Client: The target is the putative septation protein SpoVG from Bacillota: MNITDIRIRKLLHDGRLRAVVSITVDDLLAIHDIKVIEGPTRLFVAMPSRREENGTFRDVVHPISAQAREYMETAILEAYEREVALHQEELEETAPEE

The starting design is an 85-residue minibinder: MSRREYLRRIRRILRRVRRVARLFQGSSFFRDVYDFIMEKYNELLTDRSLSDAQFAATATLVLQNANFFLEFARMMIEEEDEANQ

The predicted pose of the binder on its target:
């Protein structure tokens, strides 16, 4: 399994939701509505989830091995950090210095 | 705050976390947060080398993540209820 594209659809600054992300797997499958969430001490990657008829929540899609989960989380968080850095460079270009 | 008071507060909030966690058994996000909470709580119960400051810091992590768990779970439930109206 290879992630062949990562797009940061929204980049957010106010609150726990930091980003909404789409990925493409093997140039064949797109996964939308992946979220980057700021927990109390670290960032988490949340897979898209919905409520089932029995009232419980379940991921629409998820990695099925620890290795796949780690690969997905690492790739998504690295893309997020890069997007944050690019956004900060844009702000420094236009922001007044104090 | 004493170690005993920290543990009393943690046990109280973890009862709520365990009840809510039943709704999220299929969510890898909530499972990961839950596992982190339980790992740190187990450290408080088993690691006799913790200083009082280290104990307080770890207990605070447990409480913060337990509150985060409940806060985000409530948001998920409320968003679904609104979408289904």
């Amino acid at each position: 399994m290879n992630i062949t594209d990562i797009r940061i659809r929204k980049l957010l600054h106010d609150g726990r939701l930091r980003a909404v992300v789409s990925i493409t797997v093997d140039d064949l499958l797109a996964i939308h509505d992946i979220k980057v969430i700021e927990g109390p001490t670290r960032l988490f990657v949340a897979m898209p989830s919905r409520r089932e008829e029995n009232g419980t929540f379940r991921d629409v899609v998820h990695p099925i091995s620890a290795q796949a989960r780690e690969y997905m989380e690492t790739a998504i968080l690295e893309a997020y950090e890069r997007e944050v850095a690019l956004h900060q460079e844009e702000l420094e270009e236009t922001a007044p210095e104090e | 705050m004493s170690r005993r008071e920290y543990l009393r507060r943690i046990r109280r909030i973890l009862r709520r976390v365990r009840r809510v966690a039943r709704l999220f058994q299929g969510s890898s996000f909530f499972r990961d947060v839950y596992d982190f909470i339980m790992e740190k709580y187990n450290e408080l119960l088993t690691d006799r080398s913790l200083s009082d400051a280290q104990f307080a810091a770890t207990a605070t992590l447990v409480l913060q993540n337990a509150n985060f768990f409940l806060e985000f779970a409530r948001m998920m439930i409320e968003e679904e209820d609104e979408a289904n109206q």

How does it sit on the target?

Consultant: Every structure and binding outcome here is computed, and none is measured. The backbones of binder L23 and G26 hydrogen-bond to the target strand carrying F57 and D59, and binder S28 also bonds to D59. Binder F24, M76, I77 and E80 surround target F57, while binder D81 forms a salt bridge with target R51. Binder F29, Q64, N65, F68 and F72 cover a largely nonpolar patch around target I37, P40 and F44.

Client: Is binding lower or higher after R31W and F36Q?

Consultant: Neither; predicted binding is essentially the same, so the start remains the running best. R31W removes a positive charge near target R69, but the tryptophan finds no lasting partner. Binder F36 has none either, and Q36 only grazes target R42 and F44.

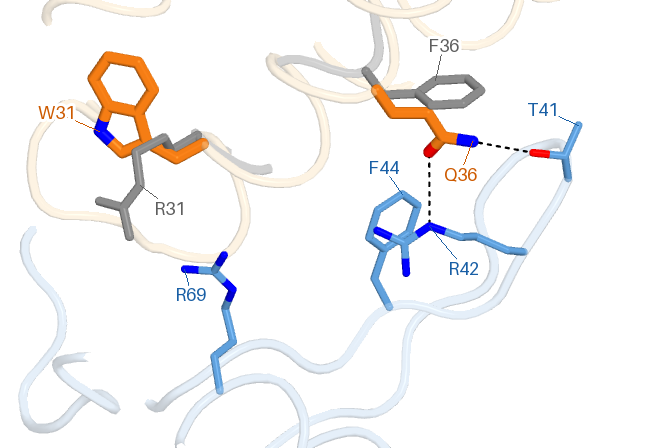
R31W and F36Q, with old side chains gray, new ones orange, and target T41, R42, F44 and R69 blue. Dashes in these pictures mark polar contacts in a single prediction; only those that persist from model to model count as bonds in the text.

Client: True or false: F24I with M76V strengthens binding.

Consultant: False; predicted binding gets weaker. Both positions still touch target F57. The smaller, beta-branched side chains may enclose its ring less snugly, though either substitution could be responsible.

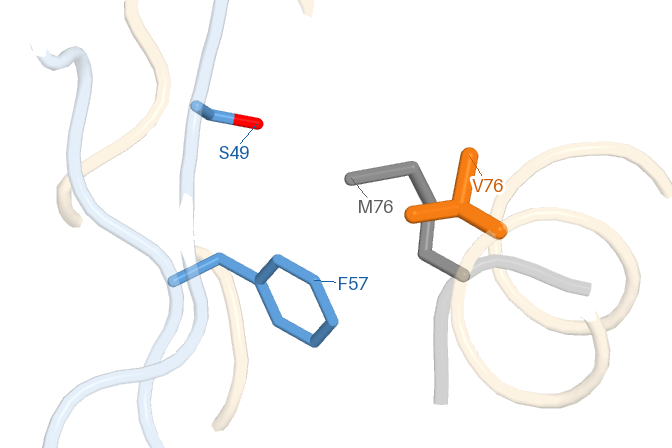
M76V beside target S49 and F57.

Client: F68Y: good idea or bad idea for binding?

Consultant: Bad idea; modelled binding drops. The ring keeps target R16, I37, G39 and P40 but trades F44 for E38. Accommodating the hydroxyl probably shifts it away from a useful aromatic contact.

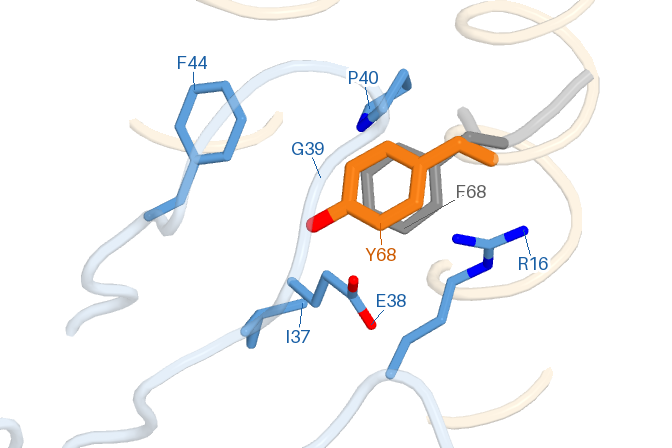
F68Y among target R16, I37, E38, G39, P40 and F44.

Client: Do L23I and I77V make binding lower or higher?

Consultant: Neither; the prediction hardly moves. Binder I23 keeps the backbone hydrogen bond to target F57 and adds packing against it, while binder V77 still reaches that residue. These conservative substitutions seem to preserve the fit.

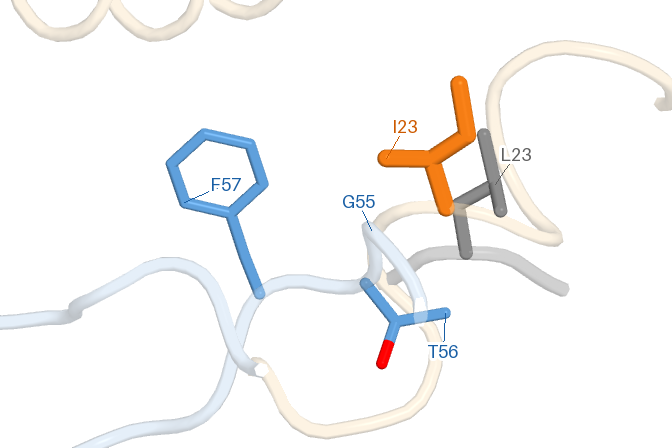
L23I next to target G55, T56 and F57.

Client: True or false: V33S with M76W improves binding.

Consultant: False; computed binding weakens. Binder W76 extends beyond target F57 to K35, A46 and S49, but its bulk may fit poorly. Binder position 33 has no persistent target contact either way, although serine could destabilize its helix.

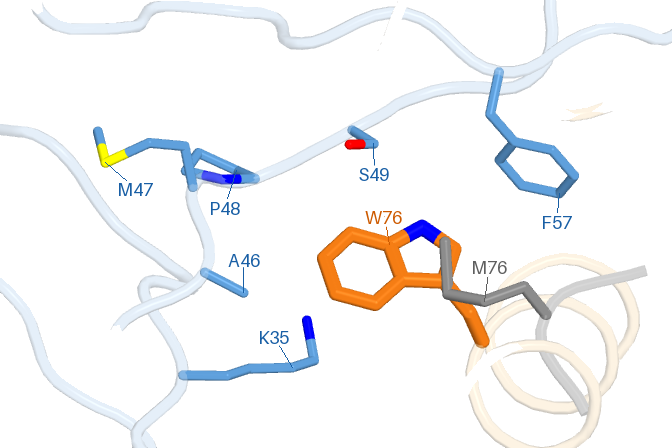
M76W with target K35, A46, S49 and F57.

Client: Are S28T and N65Y a good idea or a bad one?

Consultant: A good one; predicted affinity rises greatly, and this variant becomes the running best. In binder helix 2, T28 keeps the hydrogen bonds to target D59 and, with its extra methyl group, packs against D59 and H62. In helix 3, Y65 keeps target P40, reaches F44 and hydrogen-bonds to T41. Both combine packing with polar contact, so the gain may come from either or both.

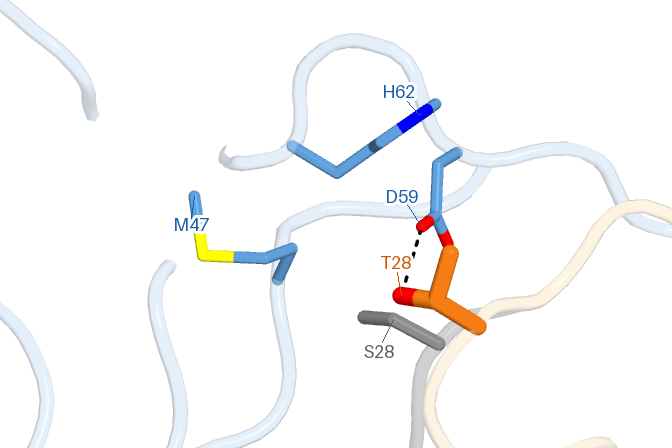
S28T near target M47, D59 and H62.

Client: Is binding lower or higher after M1P?

Consultant: Neither; it is predicted to match the running best. The binder's first residue has no sustained contact with the target as methionine or proline.

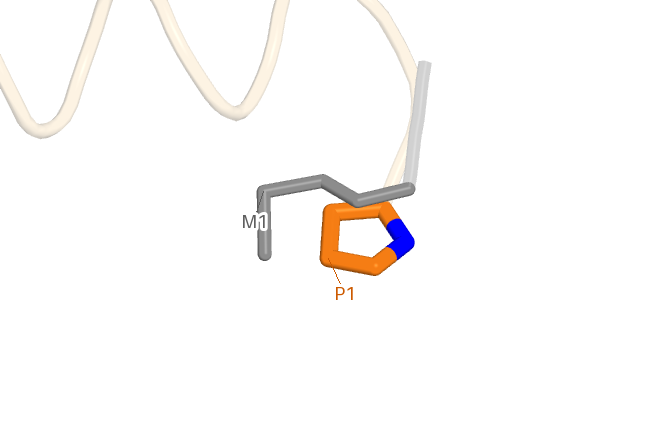
M1P, with no target residue close enough to draw.

Client: True or false: L23G with Y65W tightens binding.

Consultant: False; expected binding is weaker. Binder W65 still lies against target P40 and F44 but loses the hydrogen bond to T41, suggesting that tyrosine's hydroxyl matters. Binder G23 keeps its backbone bond to target F57, yet glycine could also loosen helix 1.

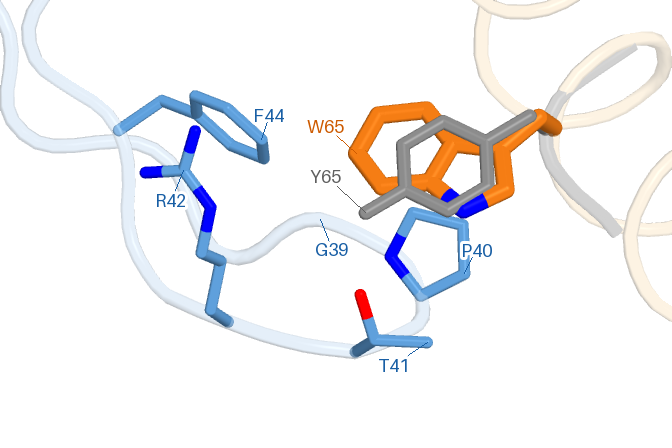
Y65W beside target P40, T41 and F44.

Client: I77E with E80A: good idea or bad?

Consultant: Good; modelled affinity rises, and both join the running best. Binder E77 still rests on target F57, A80 retains target R51 and F57, and binder Y65 gains packing on target T41. The substituted positions keep their partners, so the contacts don't clearly explain the gain.

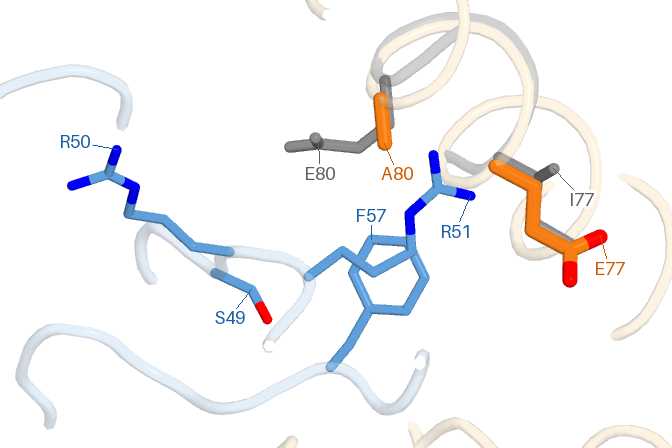
I77E and E80A near target R51 and F57.

Client: Does A80G leave binding lower or higher?

Consultant: Lower, by prediction. Glycine loses alanine's contacts with target R51 and F57. That single methyl group appears to supply useful packing, and alanine also supports a helix better.

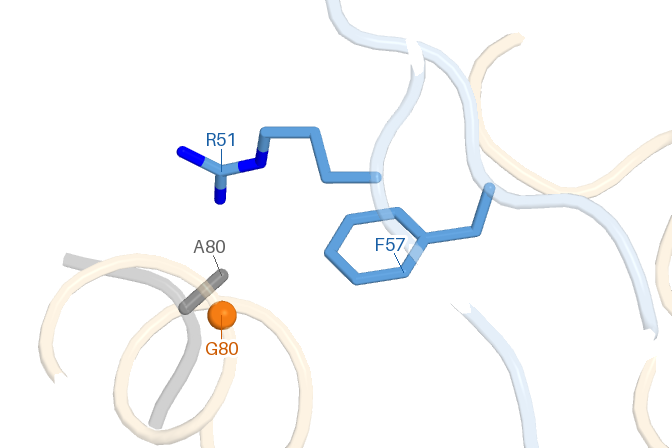
A80G with target R51 and F57.

Client: True or false: F72I strengthens binding.

Consultant: True; predicted binding improves, and I72 enters the running best. It keeps target I37 and adds R16. Elsewhere, binder F29, V33 and F68 pick up contacts with target I37, F44 and E38, respectively. The smaller side chain may let both helices settle more closely onto the patch.

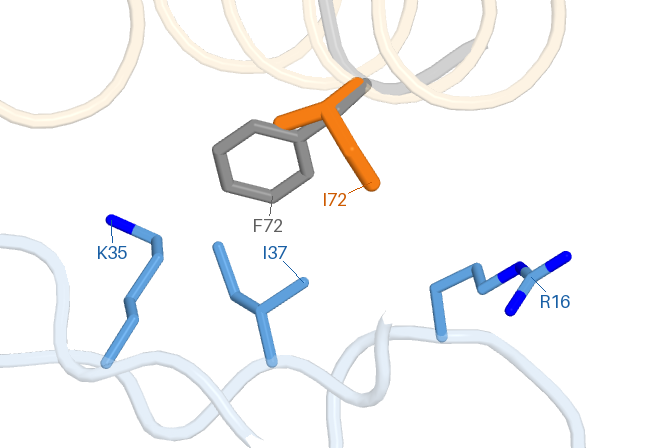
F72I among target R16, K35 and I37.

Client: Is E71Q good or bad for binding?

Consultant: Neither, really; computed binding holds steady. Binder E71 forms a salt bridge with target R16, and glutamine replaces it with a hydrogen bond and packing, apparently a fair exchange. E71 stays.

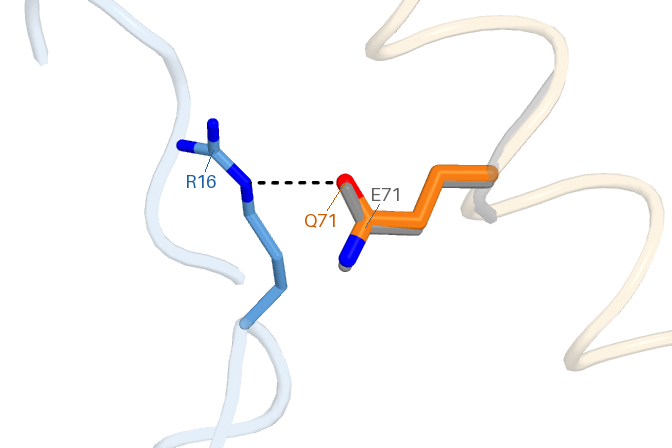
E71Q beside target R16.

Client: Is binding lower or higher with Y65M and I72F?

Consultant: Lower in the prediction. Binder M65 keeps target P40 and F44 but loses the packing and hydrogen bonds at T41. Binder F72 trades target R16 for K35 and A46, and the neighbouring contacts that came with I72 disappear. Both substitutions plausibly cost something.

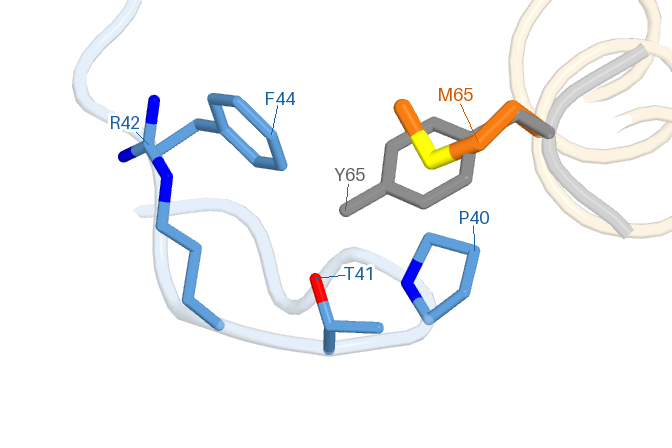
Y65M with target P40, T41, R42 and F44.

Client: True or false: L23H with G26L improves binding.

Consultant: False; modelled binding is essentially unchanged. Binder H23 preserves the backbone bond to target F57. Binder L26 loses its own bond to F57, keeps the one to D59 and leans on target T56 and R58, while binder E77 gains a salt bridge to target R51. The gains and loss may cancel.

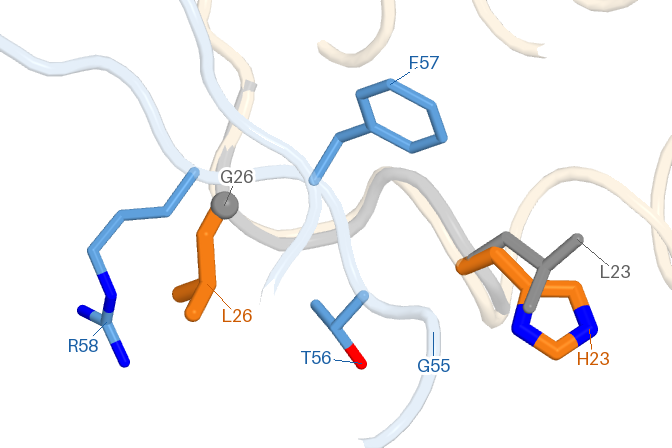
L23H and G26L along target G55, T56, F57 and R58.

Client: S27K with Q64F: good idea or bad idea?

Consultant: Bad idea; expected binding drops. Binder S27 only skims the target, whereas K27 hydrogen-bonds to target M47 and S49 and forms a salt bridge with D59. Position 64 stays on target P40. However, binder V33, Y65 and M76 lose packing on target F44, T41 and F57, respectively, so the new polar contacts may come at the expense of the wider fit.

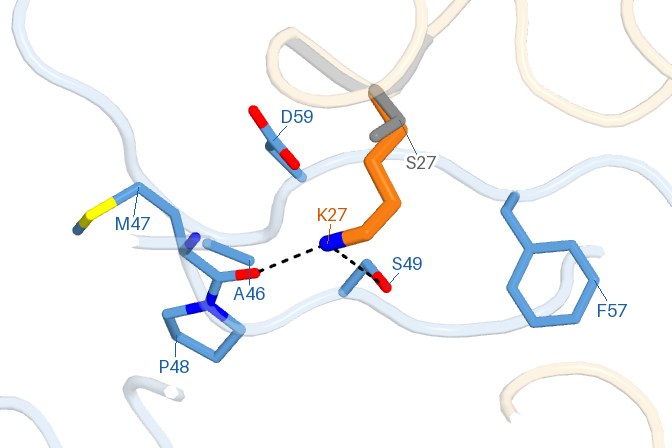
S27K near target M47, S49, F57 and D59.

Client: Is binding lower or higher after L23R and M76E?

Consultant: Neither; it is predicted to be about the same. Binder R23 keeps the backbone bond to target F57. Binder E76 still touches F57 and pairs with target K35, while binder E77 pairs with target R51. These salt bridges may only repay the cost of taking charges out of water.

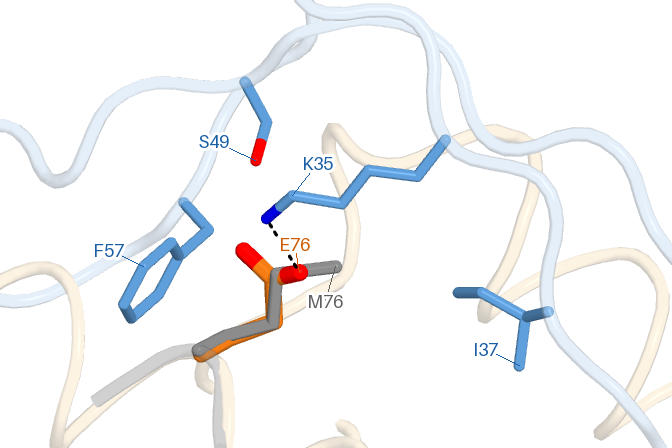
M76E among target K35, I37, S49 and F57.

Client: True or false: Q64D with D81Q strengthens binding.

Consultant: False; computed binding stays level. Binder D64 still meets target P40, while Q81 gives up the salt bridge and merely brushes target R51. That bridge seems dispensable here.

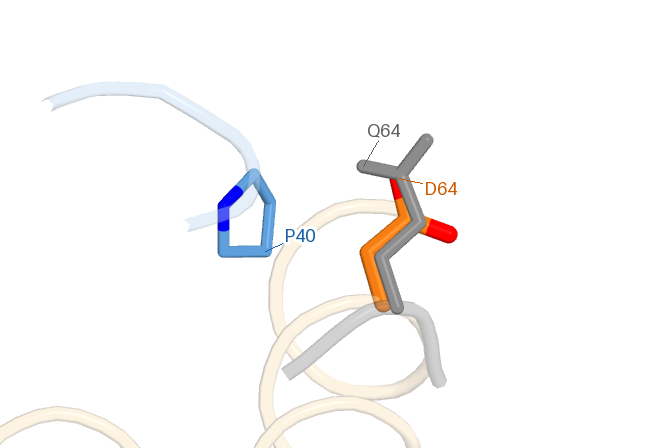
Q64D beside target P40.

Client: Are D32N and N84Q good or bad for binding?

Consultant: Neither, really; predicted affinity holds steady. D32N loses a salt bridge to target R69, while N84Q turns a faint contact with target R51 into a hydrogen bond. The effects may offset each other, or both may be small.

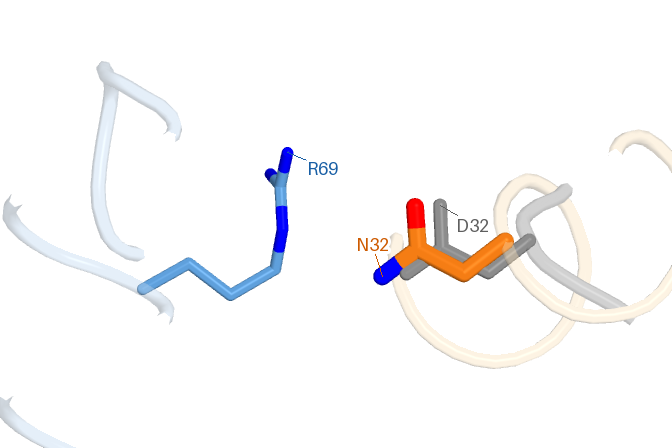
D32N next to target R69.

Client: Do I72F and E77K make binding lower or higher?

Consultant: Lower, as modelled. Binder F72 keeps target I37 but loses R16, and binder V33 and F68 lose target F44 and E38, respectively. This fits the earlier preference for isoleucine. Binder K77 still touches target F57, though its positive charge near target R51 may add a penalty.

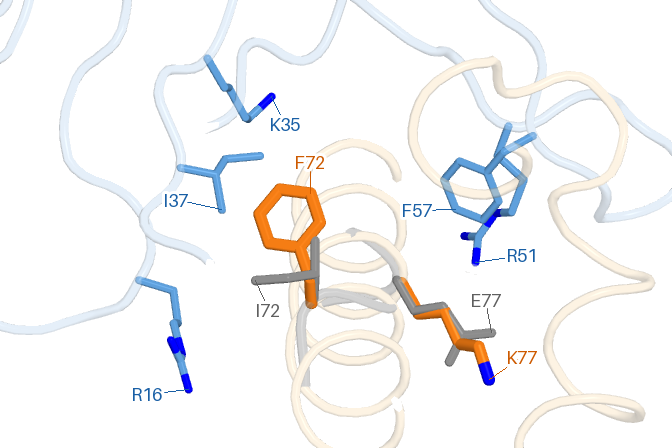
I72F and E77K with target R16, K35, I37, R51 and F57.

Client: Which design is best overall?

Consultant: The variant carrying S28T, N65Y, F72I, I77E and E80A. It is predicted to bind far better than the start, with a confidently modelled interface. Its sequence is: MSRREYLRRIRRILRRVRRVARLFQGSTFFRDVYDFIMEKYNELLTDRSLSDAQFAATATLVLQYANFFLEIARMMEEEADEANQ

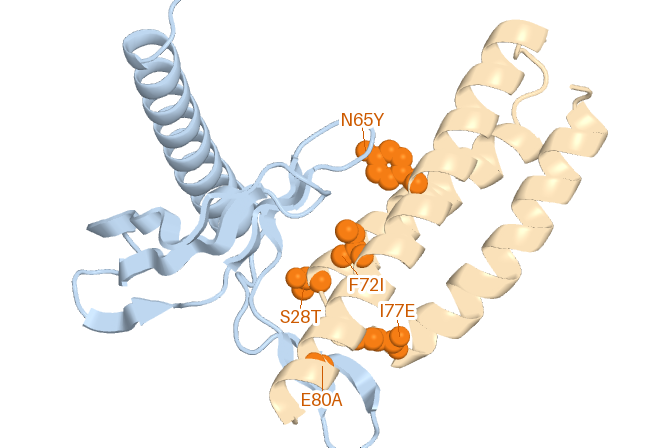
The final complex, with the target pale blue, the binder pale orange and side chains that differ from the start as orange spheres.

Client: What does this target want from a binder?

Consultant: The predictions favor close packing on two areas. On the patch around target I37, P40 and F44, where binder F29 also sits, they prefer phenylalanine over tyrosine at binder position 68 and isoleucine over phenylalanine at 72. Tyrosine at 65 appears to suit the polar edge at target T41, though it is never varied alone.

Around target F57 and D59, the favored design has backbone hydrogen bonds from binder positions 23 and 26, a threonine at 28 that both bonds and packs, and F24, M76, E77 and A80 around the target's ring. Binder position 23 accepts varied side chains, and the salt bridges from 32, 71 and 81 appear negotiable.

The predictions argue against glycine at binder position 80. Less certainly, because the substitutions come in pairs, they also disfavor valine or tryptophan at 76, tryptophan or methionine at 65, and added polar contacts that displace existing packing.